# Fitting a nanobody to a probable Fe(2+)-trafficking protein

The surface covered by this nanobody was a patch of helices and loops on its target, a probable Fe(2+)-trafficking protein. Two helical stretches and the loop between them made up most of the patch, and a proline-containing loop from earlier in the chain completed it.

Target sequence: MTRTVMCRKYQEELPGLERPPYPGAKGQDIFEHISQKAWADWQKHQTMLINEKRLNMMNAEDRKFLQAEMDKFFAGEEYAQAEGYVPPAE

Starting nanobody: QVQLQESGGGLVQPGGSLRLSCAASGFTISDSFMSWVRQAPGEGREWVSSILVKGGFTWYADSVKGRFTIARDNVKNTLYLLMDSLKSDDTAVYYCAKHYNILSIEDAEYWGQGTQVTVSS

Predicted starting complex, target first:
């Protein structure tokens, strides 16, 4: 009954969201690749960021900051490294 | 078919309390990001508070933190804003809104008609 996804953040099959949390391609990507658990963990982290940084959600720069943090949270270090990060090699 | 109807506004003295209600129809609030936004005459809209009802996550603007509480009743499909320690700067029309997430608050899918809150002695 509960649909599952291979969760990008936790690298395991976990229950997925019931519907996309955003319209468009970003929402569809999260729906297909981010588990309920990862989404809930992001909500906890997002709450900490809003409170600690005293963000104003009517401020475009504060929204842009939060968006960037969400992208980093879900991308995982493995995905970020694979997409464009090349560590300096000796 | 989605409708949001605010109520509970009124005239109150500084230091007083009010409870605003936002009755929702055409969707289930338990699956939604919802917000309270206010607008004083001649000013822009000001974010007040948001909730992701599933999971119980709440957020508050710095100007209302500690004084206002966002809450809900999933059975009545109603969102609340509990306002304490009201100040004259809280005078505004208060709107509830449904949106996809906290990042889309300016582009809310639906807005209510608003309820007036006036704080004066």
């Amino acid at each position: 009954m509960t649909r599952t996804v291979m969760c990008r953040k936790y690298q395991e099959e976990l229950p997925g969201l019931e519907r996309p949390p955003y319209p468009g391609a970003k929402g569809q990507d999260i729906f297909e690749h981010i588990s309920q658990k990862a989404w809930a963990d992001w909500q906890k982290h997002q709450t900490m960021l809003i409170n600690e940084k005293r963000l104003n959600m009517m401020n475009a720069e504060d929204r842009k900051f939060l968006q960037a943090e969400m992208d980093k949270f879900f991308a995982g270090e493995e995905y970020a490294q694979a997409e464009g990060y090349v560590p300096p090699a000796e | 078919q989605v409708q949001l109807q605010e109520s509970g506004g009124g005239l109150v003295q500084p230091g007083g309390s009010l409870r605003l209600s936002c009755a929702a129809s055409g969707f289930t609030i338990s699956d939604s990001f919802m917000s309270w936004v206010r607008q004083a005459p001649g000013e822009g809209r000001e974010w007040v508070s948001s909730i992701l009802v599933k999971g119980g996550f709440t957020w508050y603007a710095d100007s209302v933190k500690g004084r206002f509480t966002i809450a809900r009743d999933n059975v009545k499909n109603t969102l609340y804003l509990l306002m304490d320690s009201l100040k004259s700067d809280d005078t505004a029309v208060y709107y509830c809104a449904k949106h996809y997430n906290i990042l889309s608050i300016e582009d809310a899918e639906y807005w209510g008609q608003g309820t007036q809150v006036t704080v004066s002695s």

All structures and binding effects here came from computed models of the interface, and none was measured. Each mutant was made from the best design so far, the incumbent, and compared with it. Substitutions always refer to the nanobody, whose binding loops are CDR1, CDR2 and CDR3. Residues are numbered sequentially along each chain, not by an antibody scheme.

1. The substitution p.Phe57Leu replaced an aromatic ring in CDR2 with a branched aliphatic side chain. The starting nanobody could not be placed reliably on the target, so its Phe57 had no assignable contacts. Predicted binding stayed about the same, and the starting design remained the incumbent. The mutant's placement was also uncertain.

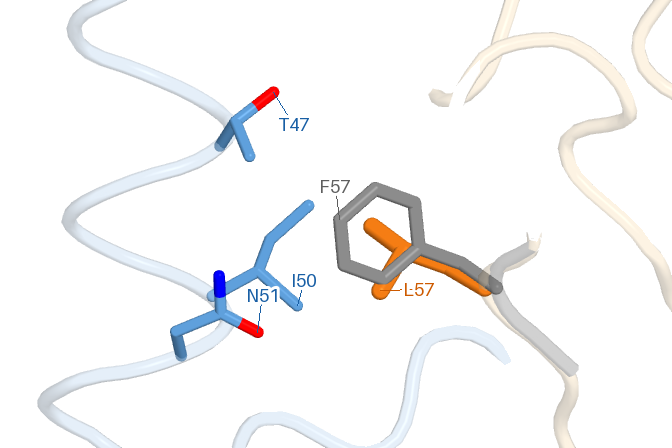
Overlay of p.Phe57Leu near target Thr47, Ile50 and Asn51, with the old side chain in gray, the new one in orange and target residues in blue. Only one of the repeated predictions is pictured each time, with dashes for its possible hydrogen bonds; the discussion ignores those that don't recur across predictions.

2. Two aromatic residues, neither with known contacts, became positively charged in p.Phe33Arg (CDR1) and p.Tyr100Arg (CDR3). This mutant was predicted to bind worse. It had no dependable pose to explain the result, and the effects of the two substitutions could not be separated.

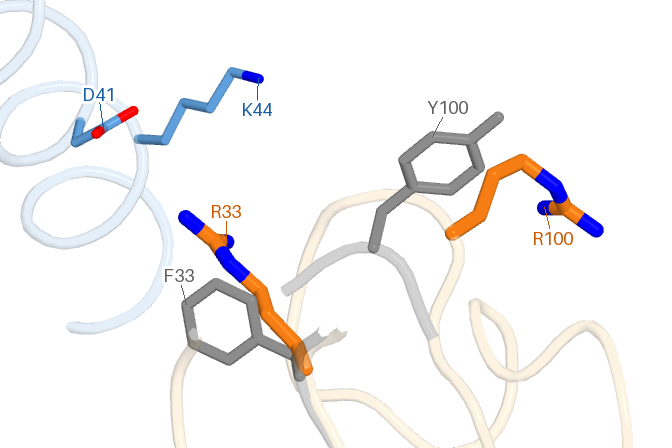
Overlay of p.Phe33Arg and p.Tyr100Arg, with target Asp41 and Lys44.

3. In CDR3, p.Asn101Val exchanged a polar amide, whose partners were unknown, for a small hydrophobic group. By the model, the nanobody became less likely to bind. Its position on the target stayed unresolved, leaving no contacts to account for the drop.

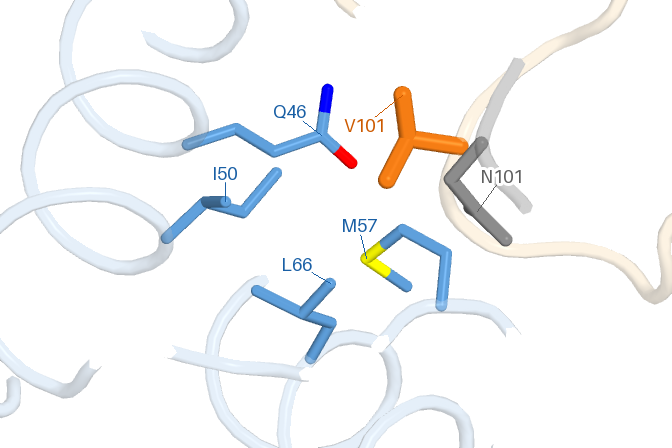
Overlay of p.Asn101Val, with target Gln46, Ile50, Met57 and Leu66.

4. With p.Phe57Val, the CDR2 ring, still without assignable partners, gave way to a much shorter side chain. The model rated binding about as likely as before, and the incumbent stayed. Again no trustworthy pose emerged, so this said little about what the position needed in a formed interface.

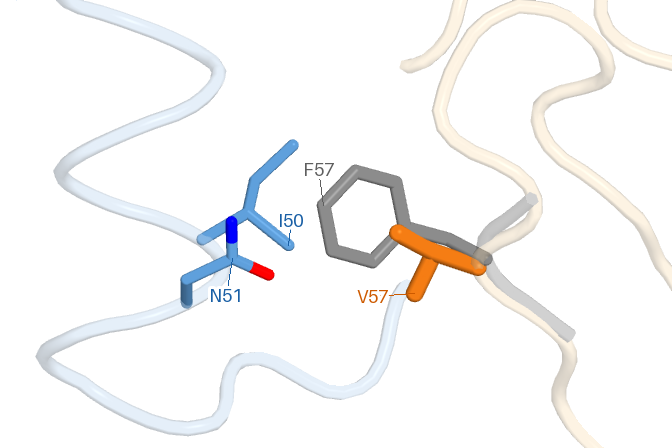
Overlay of p.Phe57Val, with target Ile50 and Asn51.

5. The substitution p.Ile105Leu moved a methyl branch one carbon outward on a CDR3 residue with no established contacts. The modelled interface improved, and this mutant became the incumbent. The nanobody now took up a well-defined position, with its Leu105 against target Met58 and Arg63. Methionine and the hydrocarbon stem of arginine both make good neighbours for an aliphatic group. Since leucine and isoleucine are isomers, the gain probably came from shape or backbone preference.

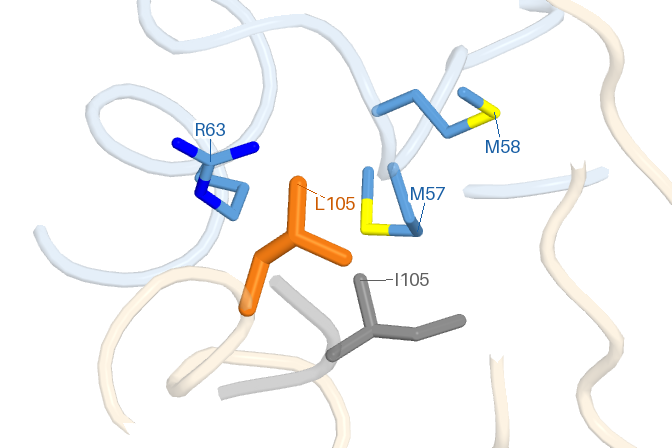
Close-up of p.Ile105Leu, with target Met57, Met58 and Arg63.

6. In CDR3, p.Glu106Asp shortened an acidic side chain that formed a salt bridge with target Arg63. There was little change in predicted binding, and the substitution was not kept. Asp106 only grazed the arginine, while nanobody Tyr100 gained contact with target Tyr22. The shorter acid apparently lacked the reach for the bridge, a loss that the new aromatic contact may have offset.

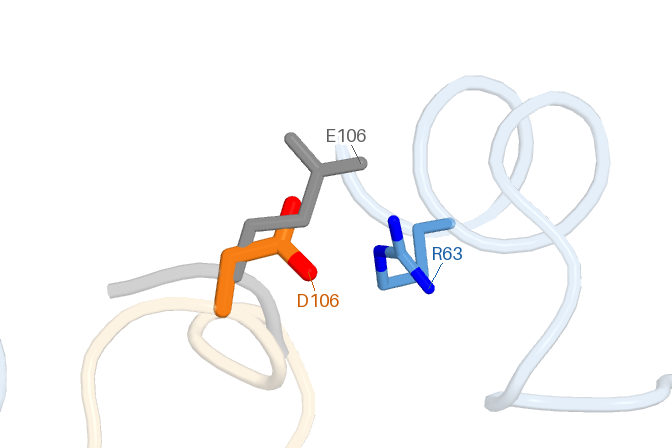
Close-up of p.Glu106Asp, with target Arg63.

7. A hydroxyl was added by p.Phe57Tyr to the CDR2 ring that lay against Thr47, Ile50 and Asn51 on a target helix. The modelled interface held about level, so the incumbent kept phenylalanine. Tyrosine touched the same residues, suggesting that the shared ring did the work. Elsewhere, nanobody Ile102 met target Gln46 and nanobody Glu109 formed a salt bridge with target Arg19, without evident net benefit.

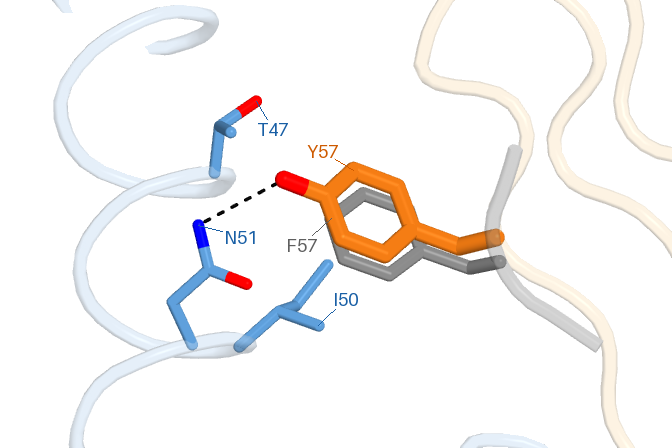
Close-up of p.Phe57Tyr, with target Thr47, Ile50 and Asn51.

8. This mutant combined p.Gly55Pro in CDR2 with p.Asn101Phe in CDR3. Gly55 had no consistent contact with the target, whereas Asn101 rested on target Tyr22. The modelled interface deteriorated sharply, and the nanobody lost its defined placement. Proline cannot adopt many backbone conformations open to glycine and might have distorted CDR2, but this mutant alone could not show which substitution was responsible.

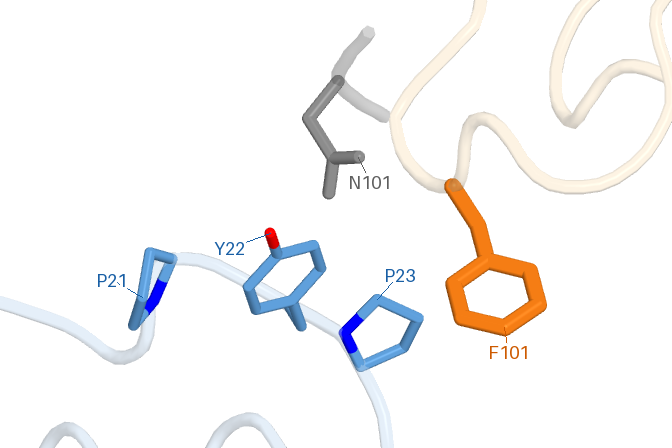
Overlay of p.Asn101Phe, with target Pro21, Tyr22 and Pro23.

9. Next, p.Ser50Trp in CDR2 was paired with p.Glu106Asp in CDR3. The serine touched target Met58, and the glutamate bridged to target Arg63. The pair was predicted to bind worse, and no reliable pose remained. Because p.Glu106Asp alone had been roughly neutral, suspicion fell on the tryptophan, which was probably too bulky for the space beside the methionine.

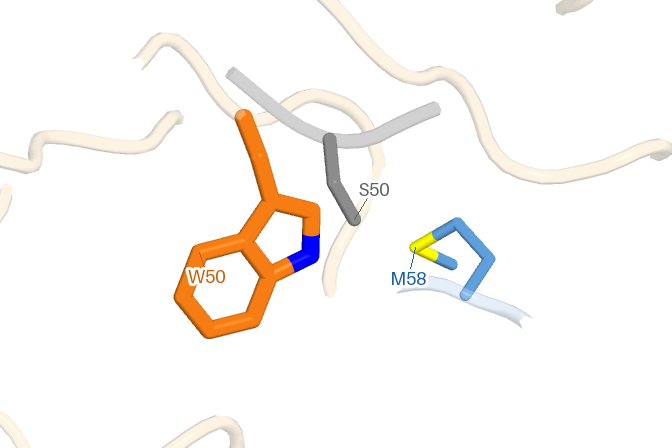
Close-up of p.Ser50Trp, with target Met58.

10. The substitution p.Trp59Tyr put a smaller aromatic residue into CDR2. Trp59 had hydrogen-bonded to the backbone of target Leu55 and lain along Asn56, Met57 and Met58 in the same target loop. By the model, this mutant was far less likely to bind, and its position could no longer be pinned down. Tyrosine can also donate a hydrogen bond, but it presumably could not match both the geometry of the indole NH and the breadth of the fused rings.

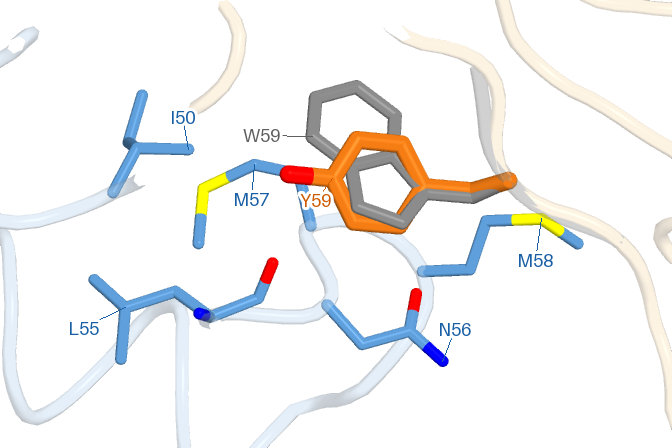
Overlay of p.Trp59Tyr, with target Ile50 and Leu55 through Met58.

11. With p.Asn101Ile, the CDR3 amide beside target Tyr22 became a branched hydrophobic side chain. Predicted binding worsened. Ile101 touched target Met57 instead, and the nanobody shifted. Its Phe33 reached target Gln46, and its Tyr100 left target Pro23 to contact Tyr22 and hydrogen-bond to Trp42. Nanobody Ser50 and Trp59 both lost target Met58, so the new contacts may not have repaid the disturbance to CDR2.

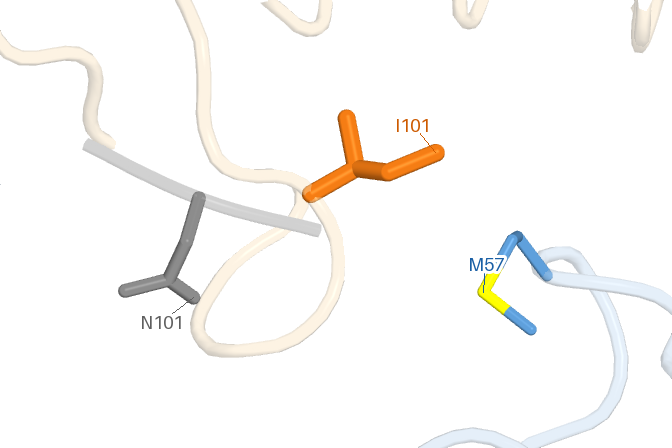
Overlay of p.Asn101Ile, with target Met57.

12. Two CDR3 substitutions came together, p.Asn101Phe and p.Ala108Pro. Asn101 leaned on target Tyr22, and Ala108 had no regular partner on the target. This mutant was predicted to bind better and became the incumbent, carrying both changes forward. Phe101 kept target Tyr22 and also reached Trp39 and Met70, while nanobody Tyr100 gained contact with Tyr22. Those aromatic and sulfur-containing neighbours plausibly suited a flat ring better than the branched valine or isoleucine tried earlier. Pro108 made no lasting contact but could have stiffened the loop, so neither substitution could take sole credit. The result also pointed toward p.Gly55Pro as the likelier trouble in mutant 8.

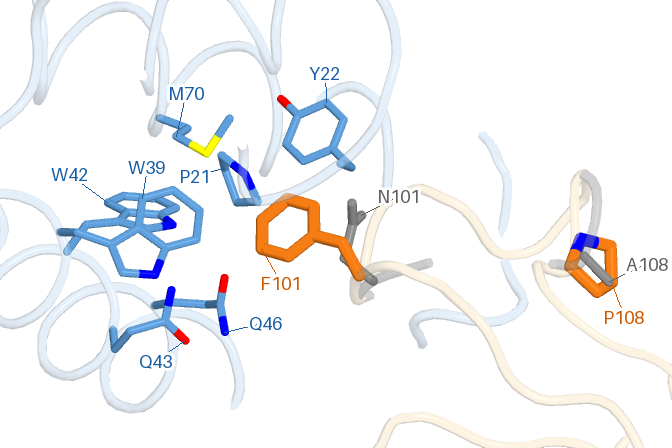
Close-up of p.Asn101Phe and p.Ala108Pro, with target residues including Tyr22, Trp39 and Met70.

13. In CDR3, p.Tyr100Asp placed a short acid where a ring had rested on target Tyr22 and Pro23. The modelled interface deteriorated greatly, leaving no dependable pose. Aromatic rings pack well against both tyrosine and proline. Aspartate probably gave up that packing while adding a charge that was costly to shield from water.

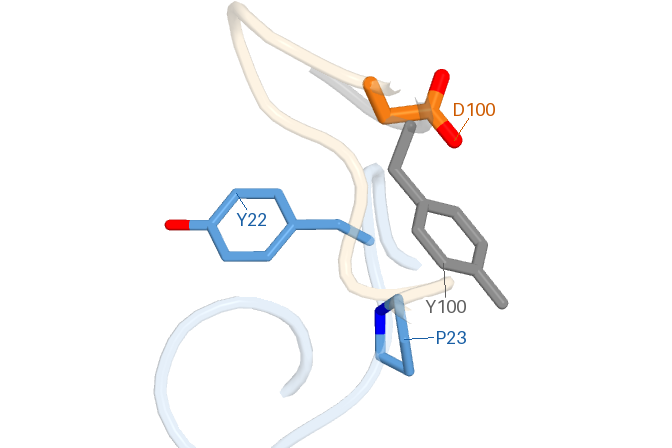
Overlay of p.Tyr100Asp, with target Tyr22 and Pro23.

14. The substitution p.Trp59Asp exchanged the CDR2 indole, which bonded to the backbone of target Leu55 and covered Asn56 through Met58, for a carboxylate. Binding was predicted to be far worse, and the model could not settle on a placement. Aspartate offers neither a broad nonpolar face nor a side-chain hydrogen-bond donor. Together with the tyrosine result, this suggested a need for tryptophan's particular size and shape.

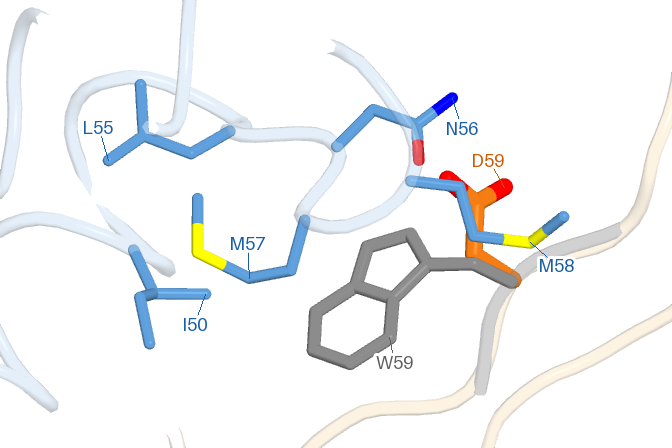
Overlay of p.Trp59Asp, with target Ile50 and Leu55 through Met58.

15. With p.Ser50Val, the small CDR2 residue touching target Met58 became somewhat larger and nonpolar. The model judged this mutant less likely to bind. Val50 still touched the methionine, so the contacts did not explain the decline. Alongside the earlier tryptophan, it hinted that small size or a hydroxyl mattered here.

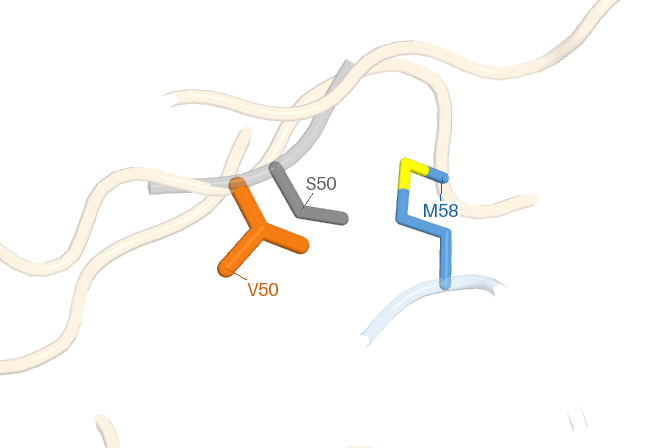
Close-up of p.Ser50Val, with target Met58.

16. A long, charged side chain entered CDR3 through p.Leu103Arg. The leucine had nestled among Arg63, Leu66, Gln67 and Met70 along a target helix. The mutant was predicted to bind much worse and had no clear position on the target. Arginine likely spoiled a close hydrophobic fit and brought a positive charge too near target Arg63.

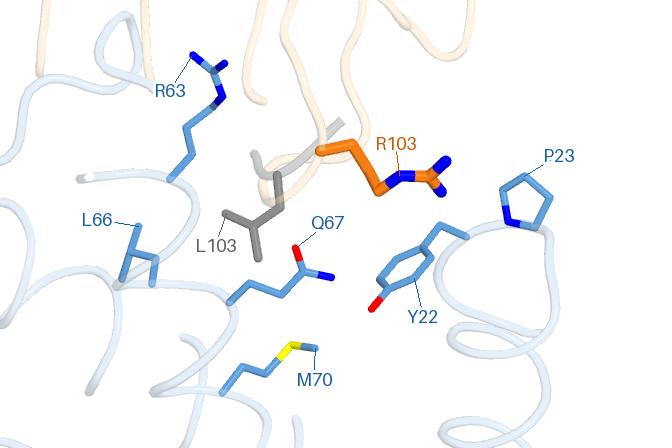
Close-up of p.Leu103Arg, with target residues including Arg63, Leu66, Gln67 and Met70.

17. The substitution p.Ile102Val removed one carbon from a CDR3 side chain that touched target Gln46 and Met57. The modelled interface improved, and the mutant replaced the incumbent. Val102 retained both partners and added target Ile50. The shorter side chain may have let the loop sit closer to the helix while staying hydrophobic.

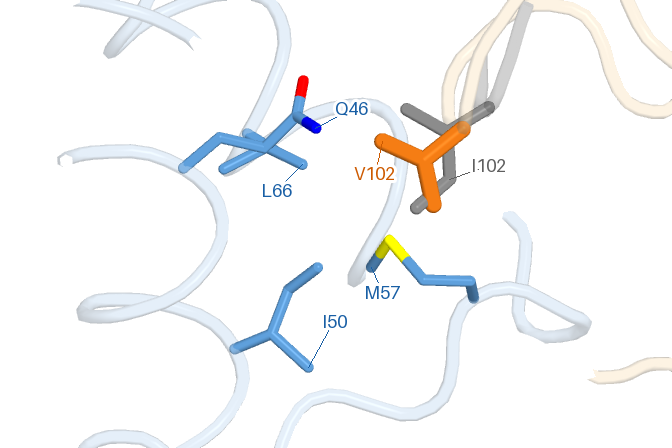
Close-up of p.Ile102Val, with target Gln46, Ile50, Met57 and Leu66.

The best design overall was mutant 17, which carried p.Asn101Phe, p.Ile102Val, p.Ile105Leu and p.Ala108Pro, all in CDR3. It was predicted to bind far better than the starting nanobody, and its interface was modelled with confidence.

Final nanobody: QVQLQESGGGLVQPGGSLRLSCAASGFTISDSFMSWVRQAPGEGREWVSSILVKGGFTWYADSVKGRFTIARDNVKNTLYLLMDSLKSDDTAVYYCAKHYFVLSLEDPEYWGQGTQVTVSS

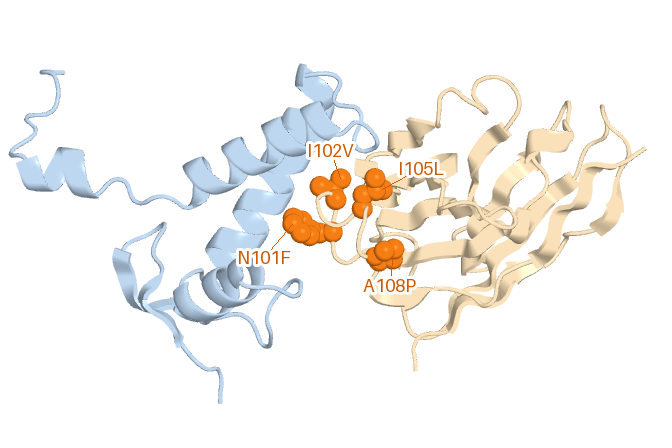
The whole final complex, with the target in pale blue, the nanobody in pale orange and the side chains that differ from the start as orange spheres.

Against this target, the predictions favored a run of aromatic and aliphatic side chains in CDR3. Nanobody Tyr100 covered target Tyr22 and Pro23, and Phe101, which arrived together with Pro108, reached target Tyr22, Trp39 and Met70. A compact valine at 102 fitted against target Gln46, Ile50 and Met57, while leucine at 103 lay along the helix from Arg63 to Met70. Leucine was preferred to isoleucine at 105, where its remaining partner in the final model was target Arg63. Nanobody Glu106 formed a salt bridge with that arginine, although aspartate served about as well.

In CDR2, the predictions favored tryptophan at 59, hydrogen-bonded to the backbone of target Leu55 and spread over target Ile50 and Asn56 through Met58. They also favored a small serine at 50, beside target Met58. Either phenylalanine or tyrosine worked at 57, against target Thr47, Ile50 and Asn51.

The models argued against charged residues in place of nanobody Trp59, Tyr100 or Leu103, and against even a smaller ring at 59. They also disfavored larger side chains at 50, valine or isoleucine at 101, and probably proline at 55. The design with the best predicted binding left CDR2 intact and matched the shapes of its hydrophobic CDR3 side chains to the target.